# Reading a minibinder's interface with an AraC/XylS-type domain

The starting design is a 70-residue minibinder with four helices. Its second helix lies along the target, an HTH AraC/XylS-type domain-containing protein from Halieaceae, and the other three add contacts around it.

Target sequence: MPRERPSHQICTAERVLKILLESNLARVRADSVAETLGMSGTTLRRRLRQDHTCYQFLLDRVRQYRCERSLRDRWRPGKCLADELGYLEVNSFYRAFQRWTGLTYSQYREQSGY

Starting binder: QDEFLNFFKNMSPNTKKIFLILFAYEVFGDEKEREEFIEIARSAANDKEAYEKLFEELEEKHRRNRRRRQ

Computed backbone of the complex, before any changes:
Amino acid sequence: MPRERPSHQICTAERVLKILLESNLARVRADSVAETLGMSGTTLRRRLRQDHTCYQFLLDRVRQYRCERSLRDRWRPGKCLADELGYLEVNSFYRAFQRWTGLTYSQYREQSGY
Amino acid sequence: QDEFLNFFKNMSPNTKKIFLILFAYEVFGDEKEREEFIEIARSAANDKEAYEKLFEELEEKHRRNRRRRQ
Repeated sequence: MPRERPSHQICTAERVLKILLESNLARVRADSVAETLGMSGTTLRRRLRQDHTCYQFLLDRVRQYRCERSLRDRWRPGKCLADELGYLEVNSFYRAFQRWTGLTYSQYREQSGY
Repeated sequence: QDEFLNFFKNMSPNTKKIFLILFAYEVFGDEKEREEFIEIARSAANDKEAYEKLFEELEEKHRRNRRRRQ
């Protein structure tokens, strides 16, 4: 596990998380996030490495968070949710979902009473 | 409902911290209160029990926020 950061300052990873949480995940791009933060894509990658993370990991965490929050309210068709989360193919979403939860999307629906 | 908490309990400490941060952005409207909460989450230093208590605090605040908006 990465060590906790020693500072109370907002790190680059947290700034990226905030931007992604407010973004349209179907369209957001790493270069656009870097531009919002006033840095190059190369600089963003370096700073995230210093935070012991990377852009793709943070994007996946925001995707997971939105997915789980959305499903608390109601069941969603998998194709619709995959599109909203920015997956080009629905099968990529299904694999990610199983990785996050240990359940297939169908198993989750059945277990949750949907 | 318990399933969201169960998924949280099975996350790595780093992922738990990220979820607490994201959930705090949803729950706290006031920036000062939100930053105070996130600082507590940072200071928990991968303490599993502390993270679960913080998650439950966010859930309770979320439920209270929903009741006020009804």

Nobody has measured binding here: every structure and outcome is a computer prediction.

The binder's helix 2 sets Ile18, Phe19, Leu22 and Phe23 against a target surface that includes Leu17, Leu21, Phe57 and Tyr65. Helix 1 reaches toward the target's Thr101 and Tyr108, while helices 3 and 4 supply salt bridges. Each mutant below changes binder residues in the running best, which begins as the starting design.

1. The first mutant combines N10S and H62R. Asn10 has no lasting contact, while His62 hydrogen-bonds to target Arg69. Predicted affinity decreases relative to the running best. Ser10 finds no partner either, and Arg62 sits near the target's Arg69 and Arg72. Trading a hydrogen bond for repulsion between positive charges is the likely cost.

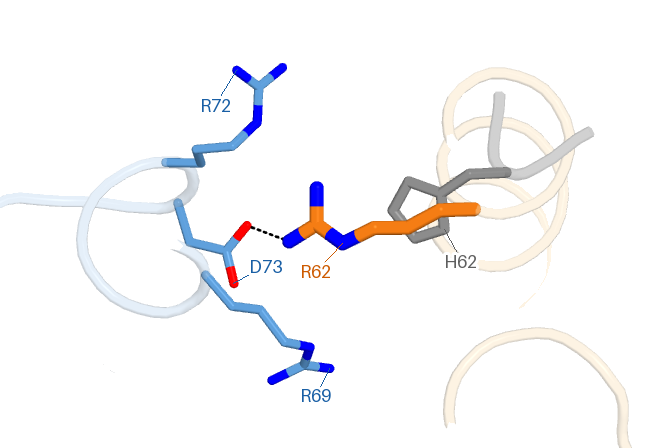
H62R beside target Arg69, Arg72 and Asp73, with the old side chain gray, the new one orange and target residues blue. In every panel, a dashed line is a polar contact in that particular model; the text goes by what most predictions agree on, which may be fewer bonds.

2. Next come E3R, F4S and T15S. On the target, Glu3 hydrogen-bonds to Gln111 and Ser112, Phe4 rests against Glu68, Arg69 and Arg72, and Thr15 touches Arg61. The trio greatly improves predicted affinity and becomes the running best. The pose shifts: Arg3 meets target Ser112 and Tyr114, Ser4 hydrogen-bonds to Glu68, and Ser15 to Arg61. Binder Phe7 gains contacts with target Gln64 and Phe97. Small polar groups may suit these charged neighbours and let helix 1 settle, though no single change can take the credit.

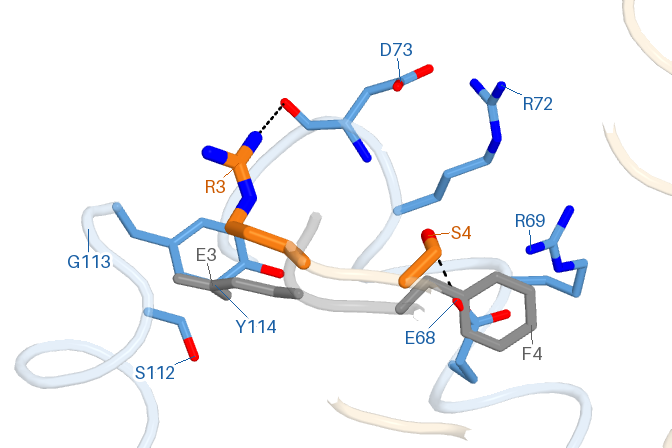
E3R and F4S near target Glu68, Arg72, Ser112 and Tyr114, with the old binder laid onto the new pose.

3. This mutant carries F7H, M11D and Y25F. Phe7 nestles among target Gln64, Cys67, Glu68, Phe97, Thr101 and Tyr108. Met11 touches Gln64, and Tyr25 touches Lys18 and hydrogen-bonds to the target's Glu14. Against the running best, it likely loses on binding by a wide margin. The pose moves, His7 reaches only target Thr101, Leu103 and Tyr108, and Asp11 loses contact, while Phe25 lies against Lys18 and Leu21. Replacing hydrophobic side chains with polar ones probably unseats helix 1.

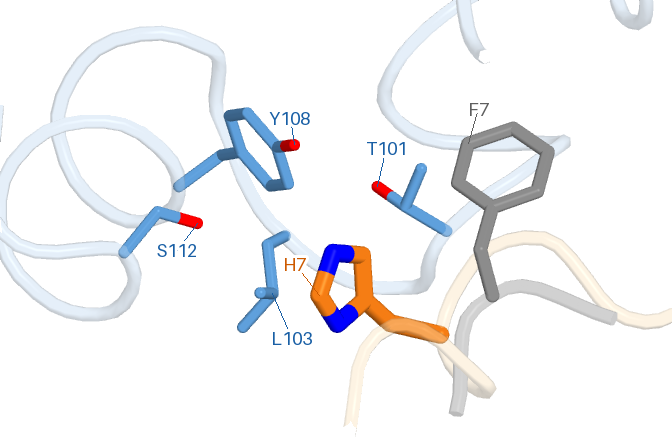
F7H with target Thr101, Leu103 and Tyr108, with the old binder laid onto the new pose.

4. F19K comes with I38F. Phe19 lies against target Tyr65 and Glu68, and Ile38 only grazes target Glu14. What the pair does is sharply reduce predicted binding. No reliable pose emerges, so there are no new contacts to read. Burying a charged lysine in place of a ring could be responsible, as could the extra bulk at 38.

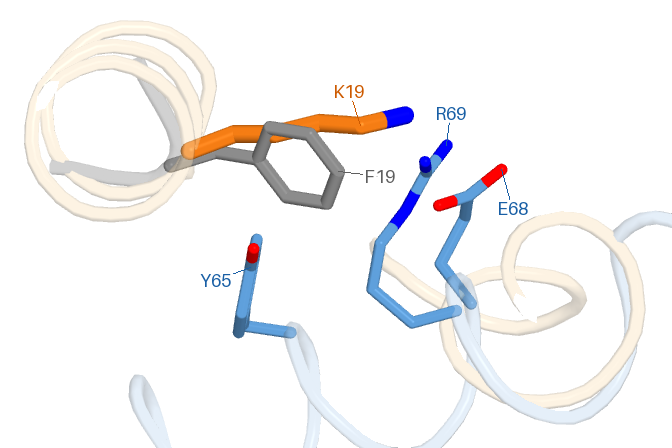
F19K laid onto the earlier pose, near target Tyr65, Glu68 and Arg69.

5. N14E is paired with Y25F. Asn14 just brushes target Phe57, while Tyr25 touches target Lys18 and hydrogen-bonds to target Glu14. Predicted affinity stands above that of the running best, and both changes are carried forward. The binder's new Glu14 makes fuller contact with Phe57. Phe25 gives up the hydrogen bond but adds target Leu21. Better nonpolar contact at both ends of helix 2 may explain the gain, and it suggests that Y25F was not the main problem in mutant 3.

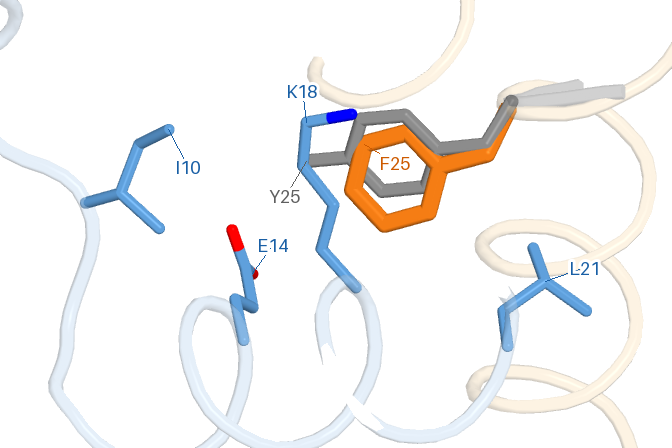
Y25F among target Ile10, Glu14, Lys18 and Leu21.

6. The changes are E14S, E26P and F55Y. Binder Glu14 touches target Phe57, Glu26 contacts Leu21 and hydrogen-bonds to Tyr65, and Phe55 skims Arg69. Predicted affinity falls steeply relative to the running best, and the complex cannot be placed with confidence. Proline is the natural suspect: it lacks the backbone NH that a helix relies on, and cannot replace the side-chain bond to Tyr65.

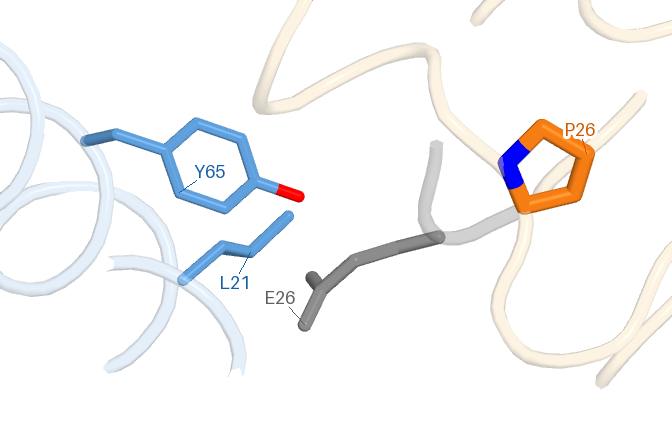
E26P laid onto the earlier pose, beside target Leu21 and Tyr65.

7. I18R joins R42K. Ile18 fits against target Leu17, Phe57 and Arg61, and Arg42 forms a salt bridge with target Glu14. The pair weakens predicted affinity. Lys42 keeps the bridge, but Arg18 contacts only Arg61. Losing the hydrophobic fit seems to outweigh a new salt bridge between binder Glu14 and target Arg61.

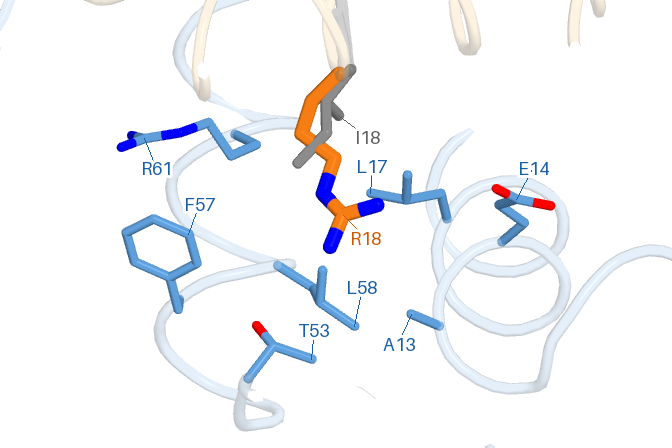
I18R near target Leu17, Phe57, Leu58 and Arg61.

8. Here Q1K accompanies F19V. Gln1 has no stable partner, and Phe19 spans target Tyr65 and Glu68. Against the running best, this mutant likely loses heavily on binding. Lys1 stays free, while Val19 keeps Tyr65 but loses Glu68. Valine is probably too short for the space, and it also favors helices less.

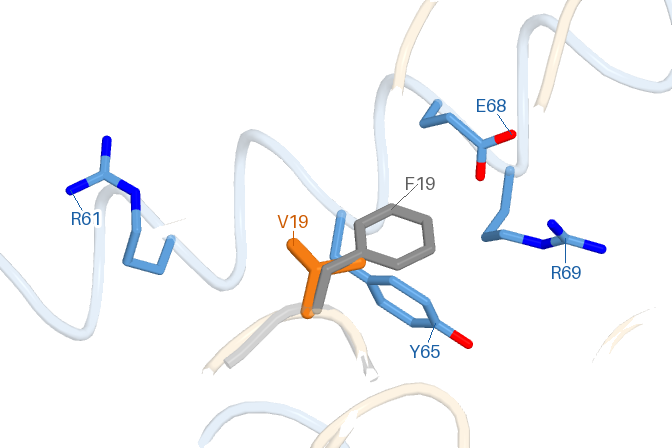
F19V with target Arg61, Tyr65, Glu68 and Arg69.

9. Now F19W is tried with F25L. Phe19 meets target Tyr65 and Glu68, and Phe25 meets Lys18 and Leu21. Together the changes reduce predicted binding. Trp19 and Leu25 keep those same partners, so the contacts do not explain the drop. It is milder than with F19V, hinting that a ring at 19 preserves more of the fit.

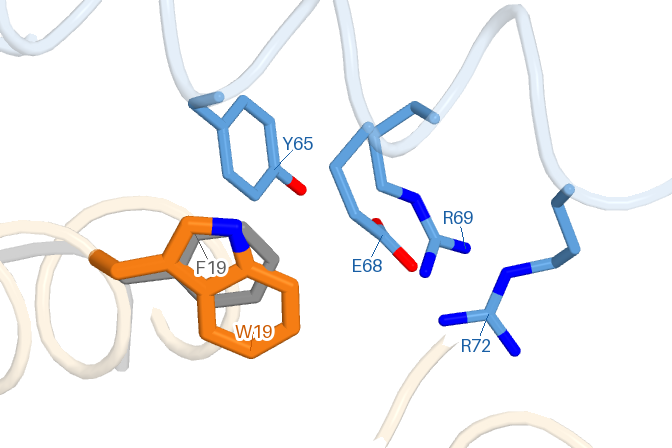
F19W against target Tyr65, Glu68, Arg69 and Arg72.

10. F19G is combined with R63K. Phe19 covers target Tyr65 and Glu68, while Arg63 sits near the similarly charged target Arg72. Predicted affinity stands far below that of the running best. Neither new residue holds a contact, and binder Arg3 loses its hold on target Arg72, Ser112 and Tyr114. Glycine likely leaves a gap and loosens the helix, a cost that removing a repulsion cannot repay.

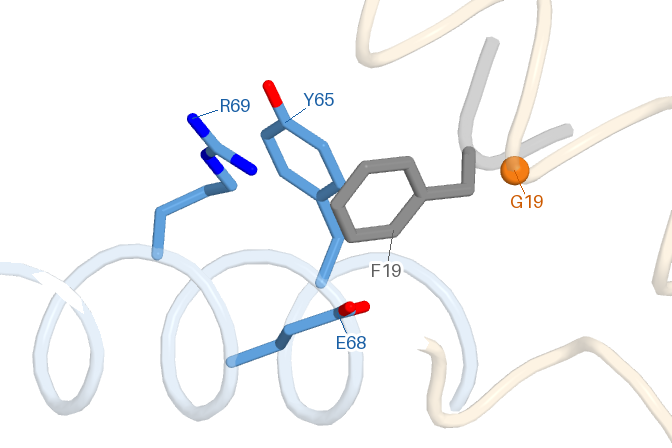
F19G beside target Tyr65, Glu68 and Arg69.

11. This mutant has R3K and F19M. Arg3 touches target Ser112 and hydrogen-bonds to Tyr114 and the backbone of Arg72. Phe19 rests on target Tyr65 and Glu68. Modelled affinity decreases greatly relative to the running best. Lys3 has no lasting contact, Met19 trades Glu68 for Arg61, and binder Ser15 loses its bond to Arg61. Positive charge alone seems insufficient at 3, where arginine's branched tip can donate hydrogen bonds in several directions.

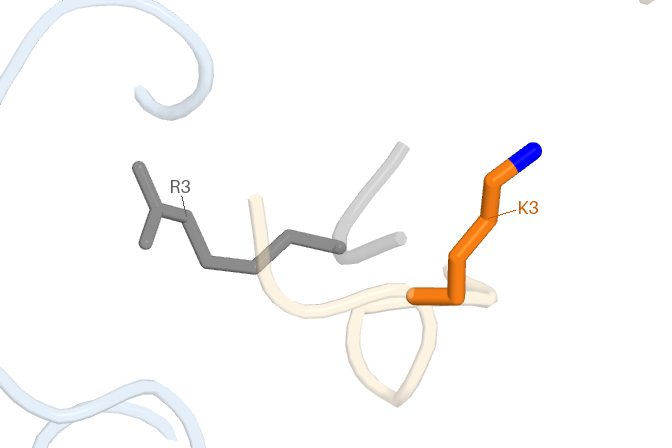
R3K on the binder, with the old binder laid onto the new pose.

12. R3I, E14M and R42M come together. Arg3 bonds to target Arg72 and Tyr114, binder Glu14 leans on Phe57, and Arg42 pairs with target Glu14. The set severely weakens predicted affinity. Ile3 touches target Tyr108 and Ser112, with a backbone hydrogen bond to Tyr108. Met14 keeps Phe57, and Met42 merely grazes Cys11. The added hydrophobic surface apparently cannot replace both arginines' polar interactions.

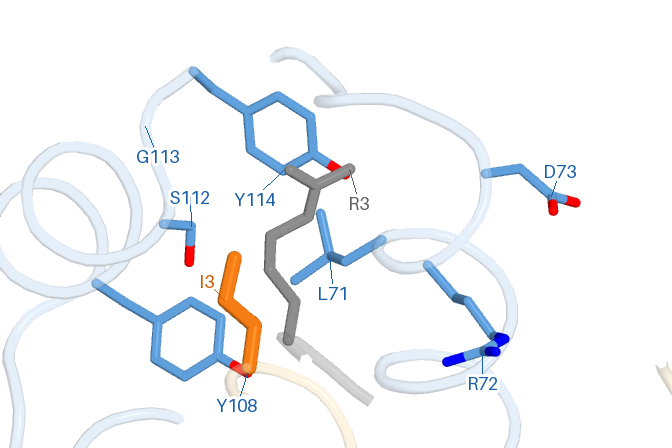
R3I near target Arg72, Tyr108, Ser112 and Tyr114.

13. The next combination is R3L, E14Y and F23Y. Arg3 links target Arg72, Ser112 and Tyr114, binder Glu14 contacts Phe57, and Phe23 lies against Tyr65 and Arg69. Against the running best, it likely loses badly on binding. Leu3 retains only Ser112. Tyr14 and Tyr23 keep their positions' partners, and Tyr23 even adds a hydrogen bond to Arg69. The missing Arg3 bonds may contribute, as may binder Phe7 slipping off target Phe97.

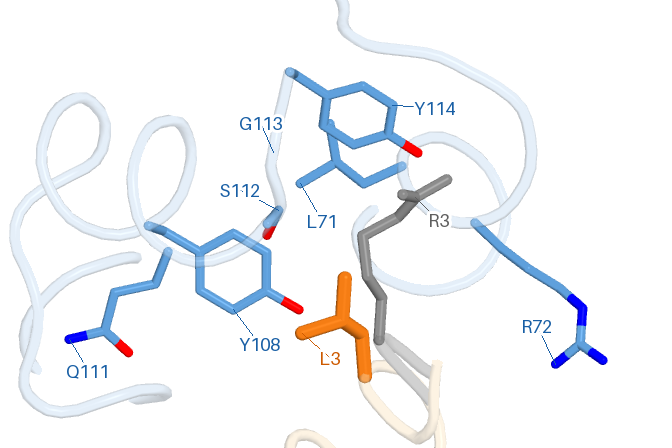
R3L among target Arg72, Gln111, Ser112 and Tyr114.

14. R3L returns, this time with F23M. Arg3 again starts out bonded to target Arg72 and Tyr114, with Phe23 on Tyr65 and Arg69. The effect is to reduce predicted binding. Leu3 touches target Ser112 and makes a backbone hydrogen bond to Tyr108, while Met23 keeps only Tyr65. The loss is smaller than in mutant 13, so R3L alone probably does not account for that larger fall.

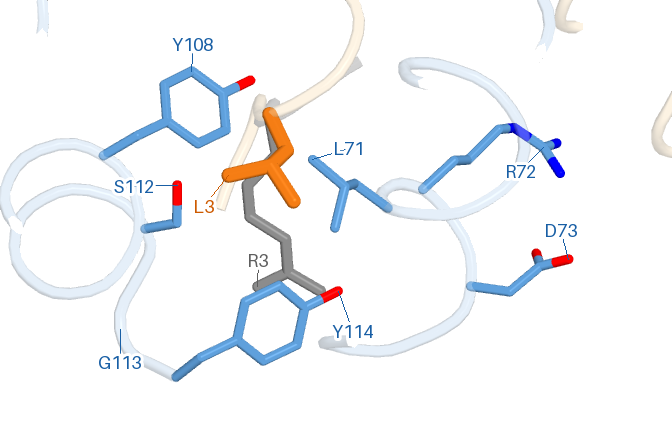
R3L with target Arg72, Tyr108, Ser112 and Tyr114.

15. This one carries F7M, E14V and F23Y. Phe7 fills the target pocket around Cys67, Phe97 and Tyr108, binder Glu14 touches Phe57, and Phe23 meets Tyr65 and Arg69. Computed affinity stands well below that of the running best. Met7 loses target Gln64 and Cys67, Val14 keeps Phe57, and Tyr23 again bonds to Arg69. A flexible chain may fill the pocket less well than a ring. As in mutant 13, though, F23Y and the loss of binder Glu14 are also suspects.

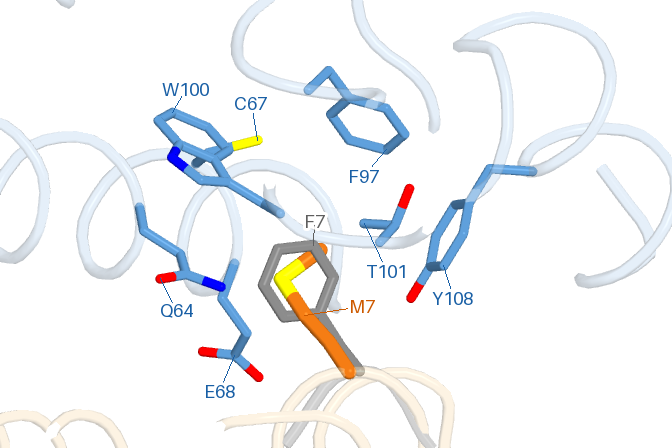
F7M among target Gln64, Cys67, Glu68, Phe97, Thr101 and Tyr108.

16. L22Y, F25I and E26M all fall in helix 2. Leu22 sits among target Leu17, Leu21, Val62 and Tyr65. Phe25 touches Lys18 and Leu21, and Glu26 touches Leu21 and hydrogen-bonds to Tyr65. Predicted affinity drops sharply relative to the running best, with no dependable pose. Tyrosine may be too large for the leucine's hollow, but the neighbouring changes cloud that inference.

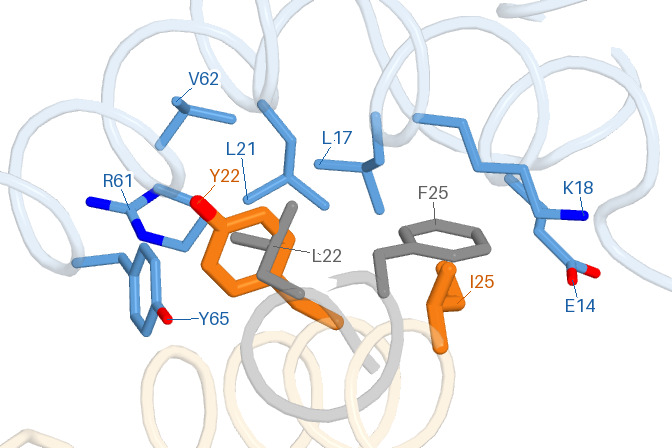
L22Y and F25I near target Leu17, Lys18, Leu21, Val62 and Tyr65.

17. S4T arrives with R34L and A41V. Ser4 hydrogen-bonds to target Glu68, while Arg34 and Ala41 have no regular target contact. These changes weaken predicted affinity. Thr4 still touches Glu68 but bonds to target Arg72 instead, and Leu34 and Val41 remain out of contact. The switched bond may matter, or the other changes may disturb the binder's own fold.

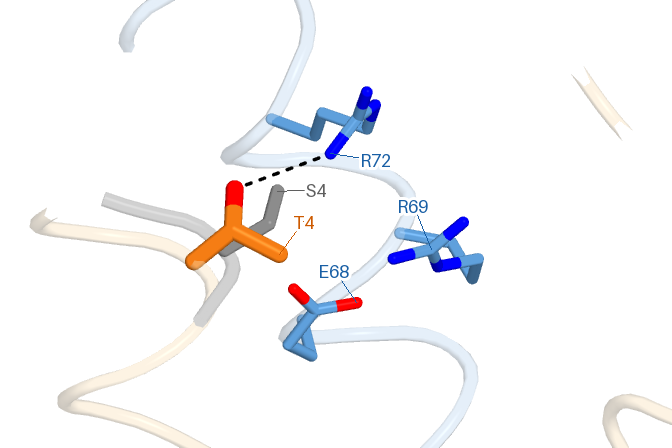
S4T beside target Glu68, Arg69 and Arg72.

The best design overall is mutant 5, carrying E3R, F4S, N14E, T15S and Y25F. It has a confidently modelled interface and is predicted to bind far better than the start.

Final binder: QDRSLNFFKNMSPESKKIFLILFAFEVFGDEKEREEFIEIARSAANDKEAYEKLFEELEEKHRRNRRRRQ

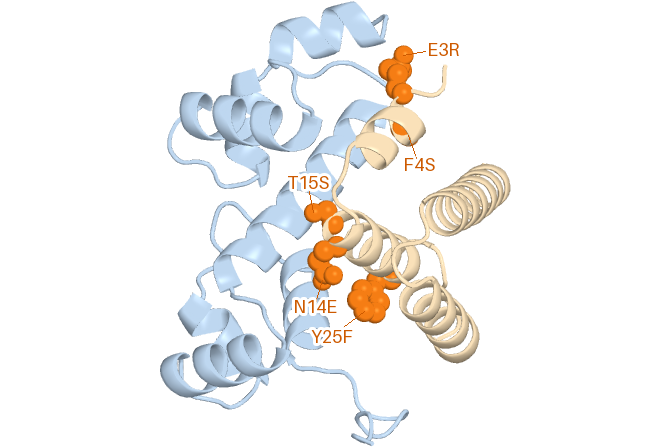
The whole final complex, with the target pale blue, the binder pale orange and side chains that differ from the start as orange spheres.

What does this target want? Since changes always came in groups, the evidence for any one position is indirect, but the predictions favor a closely fitted hydrophobic centre. That means binder Phe7 in the pocket by target Phe97 and Tyr108, Ile18 against Leu17 and Phe57, and Leu22 between Leu17, Leu21, Val62 and Tyr65. Phe19 and Phe23 lie against target Tyr65, and Phe25 against Leu21. At 19, every alternative comes with a predicted loss, the mildest being with tryptophan.

Around that centre, the predictions favor specific polar side chains: arginine at 3 for target Tyr114 and the Arg72 backbone, serines at 4 and 15 for Glu68 and Arg61, glutamates at 14 and 26 for Phe57 and Tyr65, and a positive residue at 42 for target Glu14. They argue against charged or polar replacements in the hydrophobic centre, glycine or proline in helix 2, stripping the hydrogen-bonding tip from position 3, and adding positive charge at 62 beside the target's Arg69 and Arg72.